Interface mutations in a minibinder against a TPM domain-containing protein

The starting design is a 93-residue minibinder whose three helices sit against a TPM domain-containing protein from Mucilaginibacter rubeus. All structures and binding effects described here are computed predictions, not measurements.

Target sequence: MALPDKDFESIIPTLEILNRPNMIDVKFKFNDQNRDFGLKTFVNYDKERMVFFIQLDNSGILVIEKLSGSSWKQISGGAFDDGFRDAIIEAISKIHLTKIWDDARPLEELPSHYLSF

Starting binder sequence: NDENEILSDEERKAMAELVFRMMALVISLKMHIERKYNIKEAMDYLQKMYDELGEVYAVAAQGRNPFERVIKQLIALTRFLKAYKKFEERAKQ

Predicted starting complex, target first:
């Protein structure tokens, strides 16, 4: 037991939030190779931002925000080839975002059980 | 746990996804707090946690076992969420 905190059970609600299903495997082609990424979207509490959290299979994380029009901004993650990032953006543009949007709810309402900690 | 311990491919993917989900929650909280309250100390704390989770993610993605670091970060994140929820409830009054 290398755990320093006697309140291990206190993390269970956080684990429940983290384990909600809200990842979609997205497949795409880049330089004639089949690629994929895991996509998760979080909307901050005011629902004014559309932010995409992308887990790449073997290296990294990419966090990008869709701005108005066709503009995009990278918020976080490594330096990626512009062509690779554009291929990911194109793949996202083809999916039905309603499903991803419905799964973003955990950050909009923190569960009341945090008050009883 | 010894971070030199090698995880199975299934364990590697599960661990990396967990850390990724933690990073997504942490940075989303930071953006929310920036938008709503702009509390520099909270945002700096969350940025540091995000950066540390990035190092943990690299370990997990390589198939090594960062279990102790993940648990430590889960406890820290939980404590932050509890404090933040109490703060937010008072701010609504």
């Amino acid at each position: 037991m290398a755990l320093p905190d006697k309140d291990f059970e206190s993390i269970i609600p956080t684990l429940e939030i983290l384990n909600r299903p809200n990842m979609i495997d997205v497949k795409f082609k880049f330089n004639d190779q089949n690629r994929d990424f895991g996509l998760k979207t979080f909307v901050n509490y005011d629902k004014e931002r559309m932010v995409f959290f992308i887990q790449l299979d073997n290296s990294g994380i990419l966090v990008i925000e869709k701005l108005s029009g066709s503009s995009w901004k990278q918020i976080s993650g490594g330096a990626f080839d512009d062509g690779f990032r554009d291929a990911i953006i194109e793949a996202i543009s083809k999916i039905h975002l309603t499903k991803i949007w419905d799964d973003a709810r955990p950050l909009e309402e923190l569960p009341s059980h945090y008050l009883s900690f | 746990n010894d971070e030199n311990e090698i995880l199975s491919d299934e364990e590697r993917k599960a661990m990396a996804e967990l850390v990724f989900r933690m990073m997504a929650l942490v940075i989303s909280l930071k953006m929310h707090i920036e938008r709503k309250y702009n509390i520099k100390e909270a945002m700096d704390y969350l940025q540091k946690m995000y950066d540390e989770l990035g190092e943990v993610y690299a370990v997990a993605a390589q198939g090594r076992n960062p279990f102790e670091r993940v648990i430590k970060q889960l406890i820290a994140l939980t404590r932050f969420l509890k404090a933040y929820k109490k703060f937010e409830e008072r701010a609504k009054q």

Binder helix 1 spans the target's strands and adjoining helices, setting F20 among target M23, K40, F53, I54, Q55 and I61. Helix 2 contributes Y50 and Y57, while helix 3 runs from target I11 and L15 toward target L110 and Y114. Below, residues belong to the binder unless marked as the target's.

Where E17A, S28D and T78Y are made, predicted affinity falls steeply. No reliable pose emerges. S28 lay against target F42 and T78 hydrogen-bonded to target T14, so a buried charge or an oversized ring could be responsible.

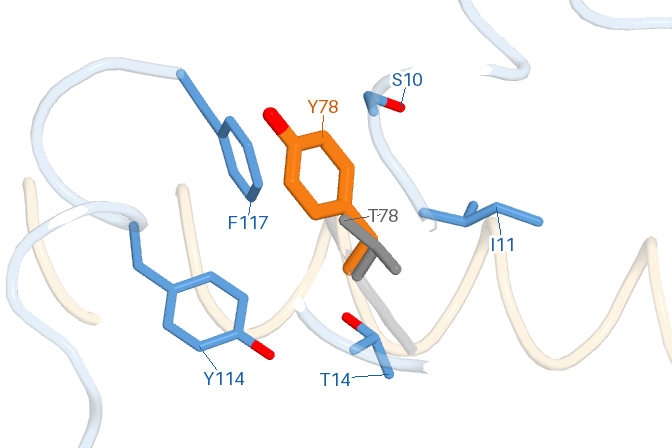
T78Y overlaid on the earlier pose near target I11 and T14, with the old side chain gray, the new orange and target residues blue. The close-ups each come from a single predicted structure, whose polar contacts are dashed; the text goes by what most predictions agree on, which may be fewer bonds.

The A16H, I27L variant is predicted to bind far more strongly than the starting design and becomes the current lead. H16 hydrogen-bonds to target Q55, which alanine only grazed. L27 keeps the contact with target F53 and also reaches target V63. Either the polar pairing or the reshaped hydrophobic packing could supply the gain.

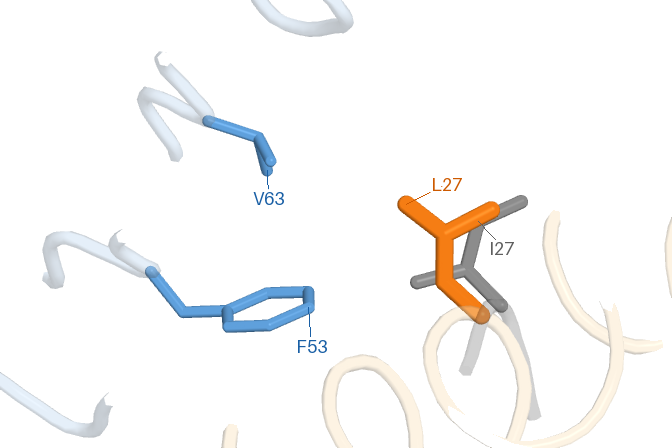
I27L beside target F53 and V63.

Compared with the current lead, R35E with E68R produces looser predicted binding. Position 35 exchanges a salt bridge to target E48 for one to target R49 and a hydrogen bond to target N44, but approaches the like-charged target D46, a possible penalty. Position 68 makes no lasting contact in either form.

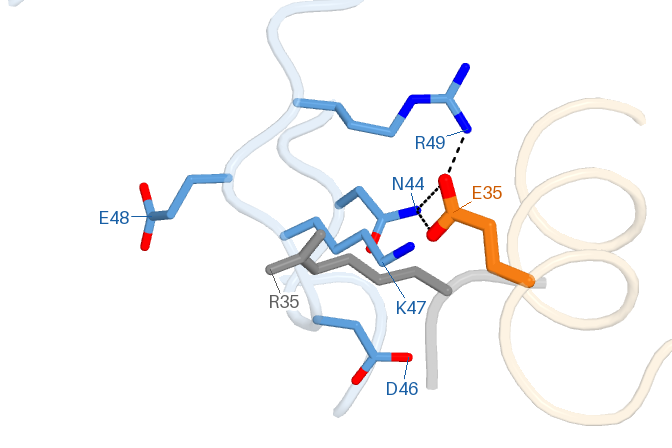
R35E among target N44, D46, E48 and R49.

Together, L25I, L29I and L74Y greatly hinder modelled binding. The binder cannot be placed with confidence. The leucines covered target I17 and L18, target L107, and target I11 and L15, respectively, suggesting that these hydrophobic patches are sensitive to side-chain shape.

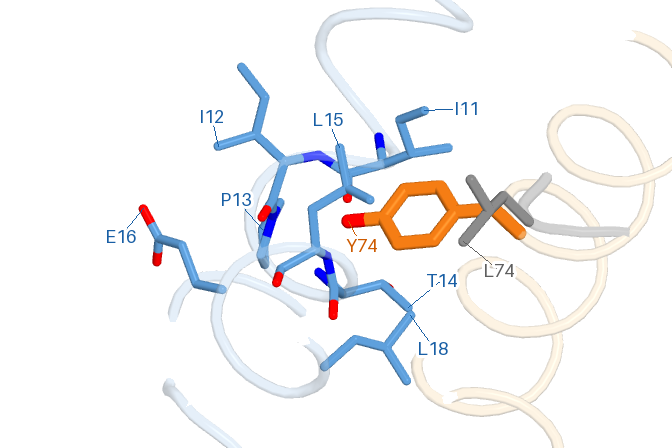
L74Y overlaid on the earlier pose near target I11 and L15.

With L27Y and L81G, expected affinity drops sharply. Y27 meets target F53 and I75, while glycine, lacking a side chain, gives up the packing of L81 against target L110 and Y114. The binder shifts, perhaps from added bulk at one site or a gap at the other.

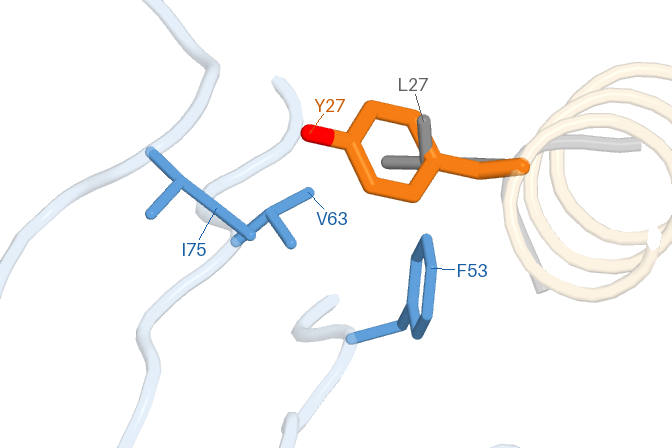
L27Y beside target F53, V63 and I75.

The K36T, A61S, T78E variant is computed to bind much less strongly than the current lead. E78 still hydrogen-bonds to target T14 but leaves target I11, and L81 loses its packing. A long, charged side chain may fit poorly here. Positions 36 and 61 have little contact before or after.

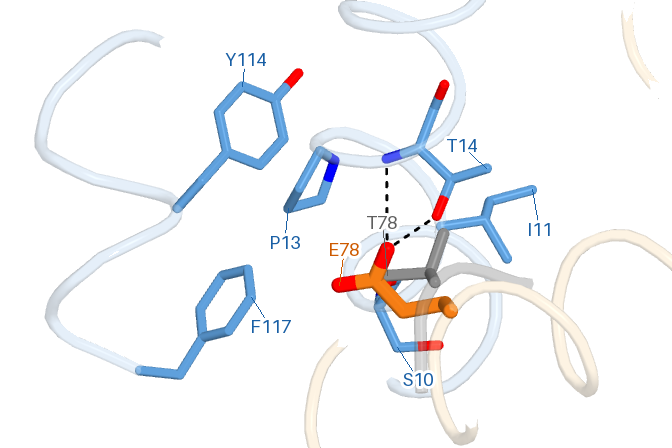
T78E near target S10, I11, P13 and T14.

Combining H16A, R35E and Q73E produces tighter predicted binding, and this variant, which retains L27, becomes the current lead. E35 again pairs with target R49 and N44, now resting against target F42 and K47 without the close approach to target D46. M31 gains packing against target F42 and F53, and S28 against target F42. A16 surrenders the hydrogen bonds to target Q55, and E73 has no stable partner. Better seating of helix 1 may explain why R35E fares differently in this company, though no mutation is isolated.

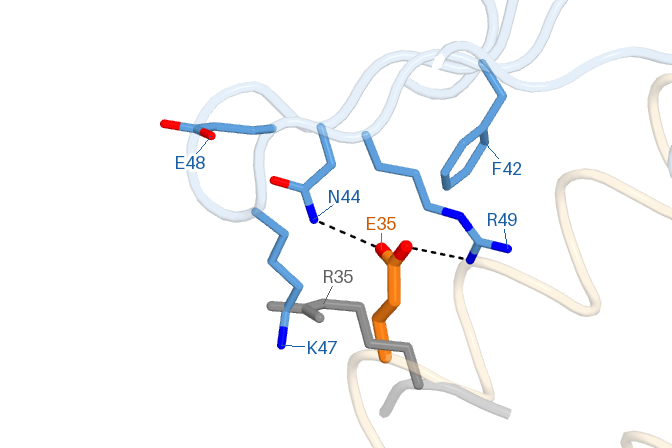
R35E among target F42, N44, K47 and R49.

The combination of I75L, E89Q and K92R is roughly neutral for predicted binding and is not carried forward. L75 trades target L3 for target I11. Q89 removes a like-charge pairing with target E109, but the salt bridges from positions 85 and 92 to that residue also disappear, so the effects may cancel.

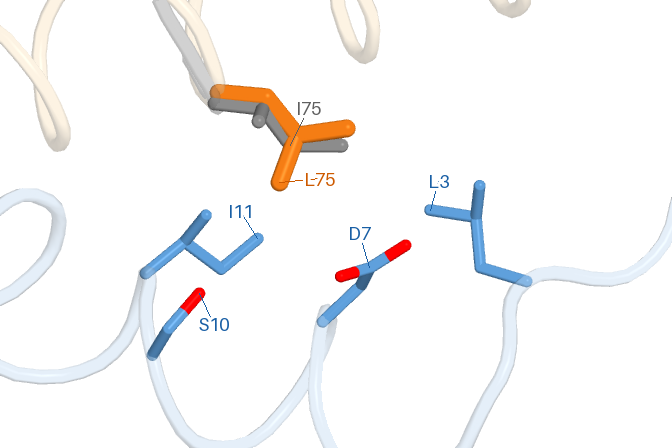
I75L near target L3, D7 and I11.

Where L74Y and I75D are made, modelled affinity plunges. Y74 only brushes target I11, whereas leucine nestled against target I11 and L15. D75 loses contact with target L3 and D7, and the binder moves. This largely hydrophobic patch appears to favor aliphatic side chains.

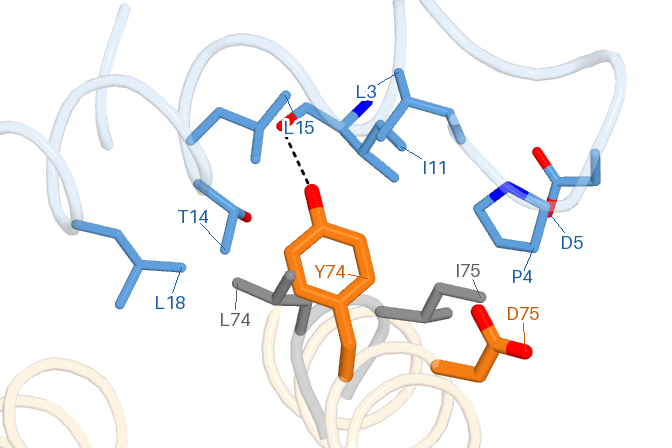
L74Y and I75D near target L3, I11 and L15.

The E35N, T78R, K85R variant is expected to bind far more weakly than the current lead. N35 disengages from target N44 and R49. R78 reaches the backbone of target S10 and F117 but abandons target T14. R85 keeps only target L115, losing bonds to target E109 and L110 despite its unchanged charge. The new hydrogen bonds apparently cannot offset these losses.

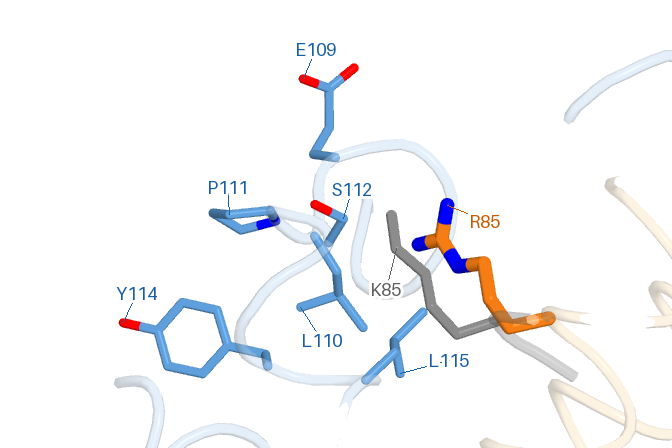
K85R near target E109, L110, Y114 and L115.

Relative to the current lead, F20T, A24W and K85N produce much looser predicted binding. T20 loses target K40 and I54, and N85 retains only target Y114. W24 adds contacts with target T41 and P106, but these seem not to compensate, and its bulk may itself be a burden.

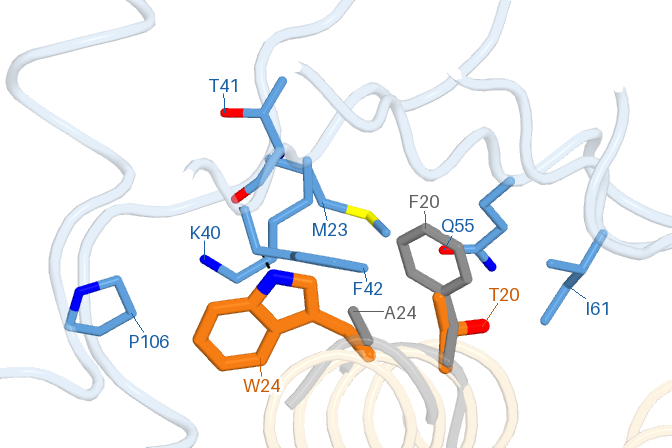
F20T and A24W among target M23, K40, T41, I61 and P106.

For this binder, E35Q, Y50I and L74I severely hinder computed binding. In a different pose, Q35 and I74 make no sustained contact, and I50 lacks the tyrosine's hydrogen bond to target S76. Neutral glutamine cannot form the salt bridge to target R49, although the rearrangement obscures each mutation's share.

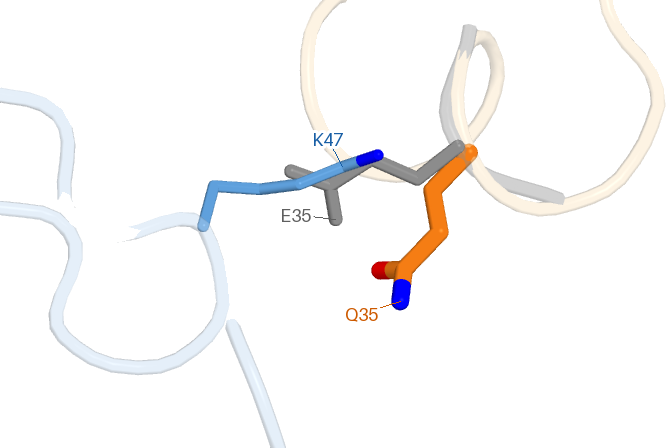
E35Q near target K47, with the earlier binder overlaid on the new pose.

With F20V, L27I and H32V, predicted affinity declines steeply. Of the phenylalanine's broad pocket, V20 reaches only target K40 and I61. V32 gives up packing against target F42, L107 and E108, while I27 still meets target F53. The valines probably leave these surfaces underfilled.

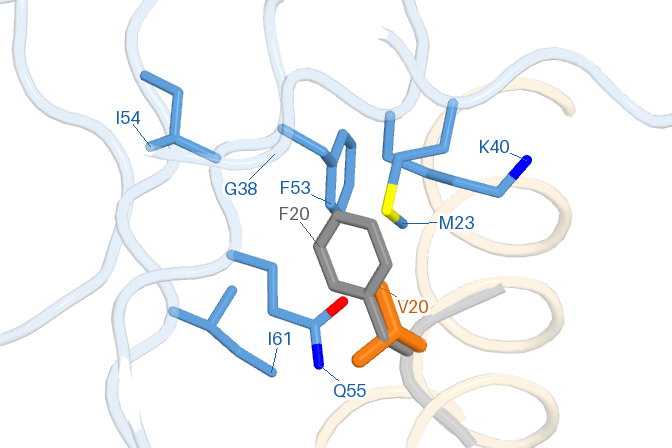
F20V among target M23, K40, F53, Q55 and I61.

The L18R, K92Q variant is modelled as binding less strongly than the current lead. Binder position 18 only skims the target in either form. The likelier costs are the lost salt bridges from K92 and K85 to target E109 and the withdrawal of M31 from target F42 and F53.

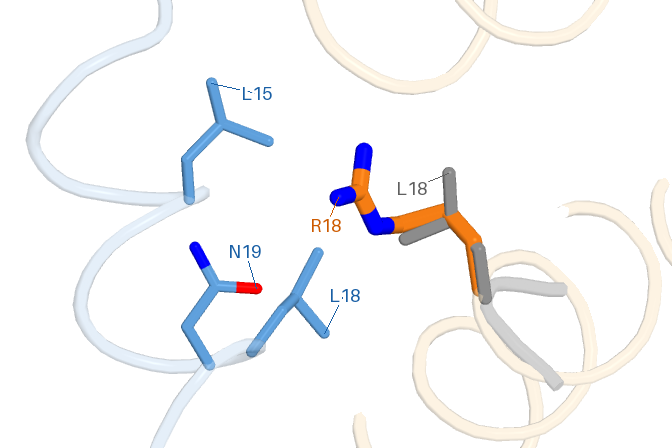
Binder L18R near target L15, L18 and N19.

Introducing K13E, E17H and L77E produces far looser predicted binding. No dependable pose is available to explain it. E17 rested on target M23 and L77 on target T14, while K13 had no persistent contact. Placing a charge at the packed position 77 is one plausible cause.

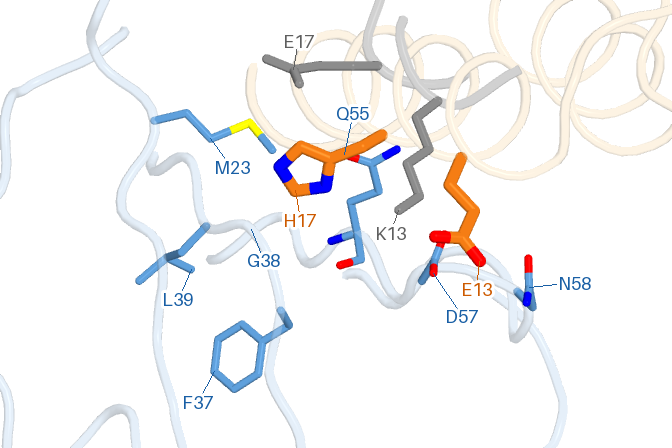
E17H and K13E overlaid on the earlier pose near target M23, Q55 and D57.

Together, R21L and Y57W strongly hinder expected binding. The binder's placement becomes uncertain. R21 hydrogen-bonded to target N22 and the backbone of target L18 and R20, which a leucine side chain cannot do. Y57 hydrogen-bonded to target Q55 beside target G60 and I61, where tryptophan may be too large.

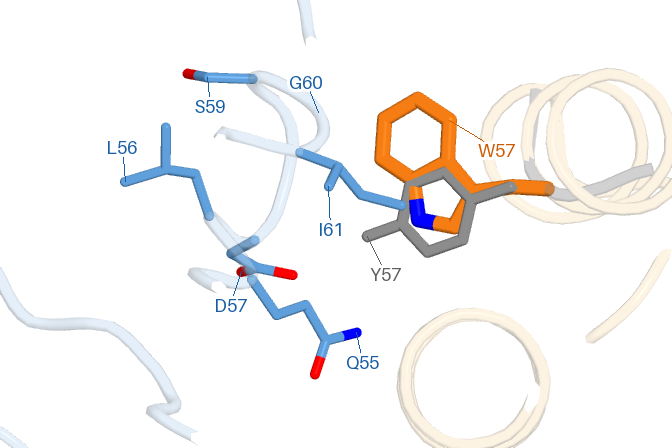
Y57W overlaid on the earlier pose near target Q55, G60 and I61.

Where M22E, Y57M and Y84F are made, computed affinity falls sharply. E22 scarcely reaches target L18, which methionine covered, M57 loses the hydrogen bond to target Q55, and F84 leaves target L110. The binder slides, possibly because all three helices lose some hold.

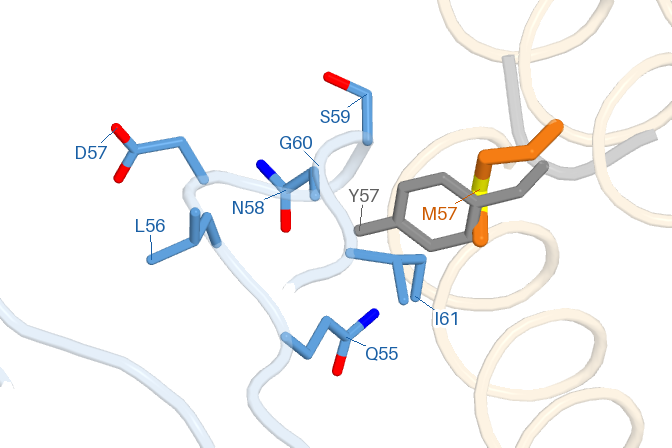
Y57M near target Q55, S59 and I61.

The best design overall is the H16A, R35E, Q73E variant. Because position 16 returns to alanine, it differs from the start by I27L, R35E and Q73E. It is predicted to bind far more strongly than the starting design, with a confidently modelled interface.

Final binder sequence: NDENEILSDEERKAMAELVFRMMALVLSLKMHIEEKYNIKEAMDYLQKMYDELGEVYAVAAQGRNPFERVIKELIALTRFLKAYKKFEERAKQ

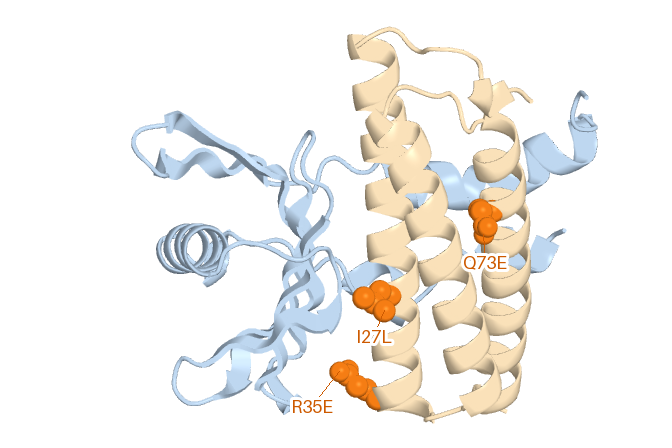
The final complex, with the target pale blue, the binder pale orange and side chains differing from the start as orange spheres.

Against the target's strands, the predictions favor a large aromatic at binder position 20, leucine at 27 and methionine at 31, all around target F53, with H32 against target F42. On the target's helices, they favor aliphatic residues at 25, 74, 75, 77 and 81 and a compact threonine at 78. The preferred polar contacts join R21 to the target backbone, Y50 to target S76, Y57 to target Q55, and K85 and K92 to target E109. Glutamate at 35 appears useful when it meets target R49 while staying clear of target D46.

Since mutations come in groups, these preferences are inferences. The predictions argue against shrinking F20 or L81, placing tyrosine at 74 or bulky residues at 78, adding charge at packed positions, and removing the polar contacts that border the hydrophobic center.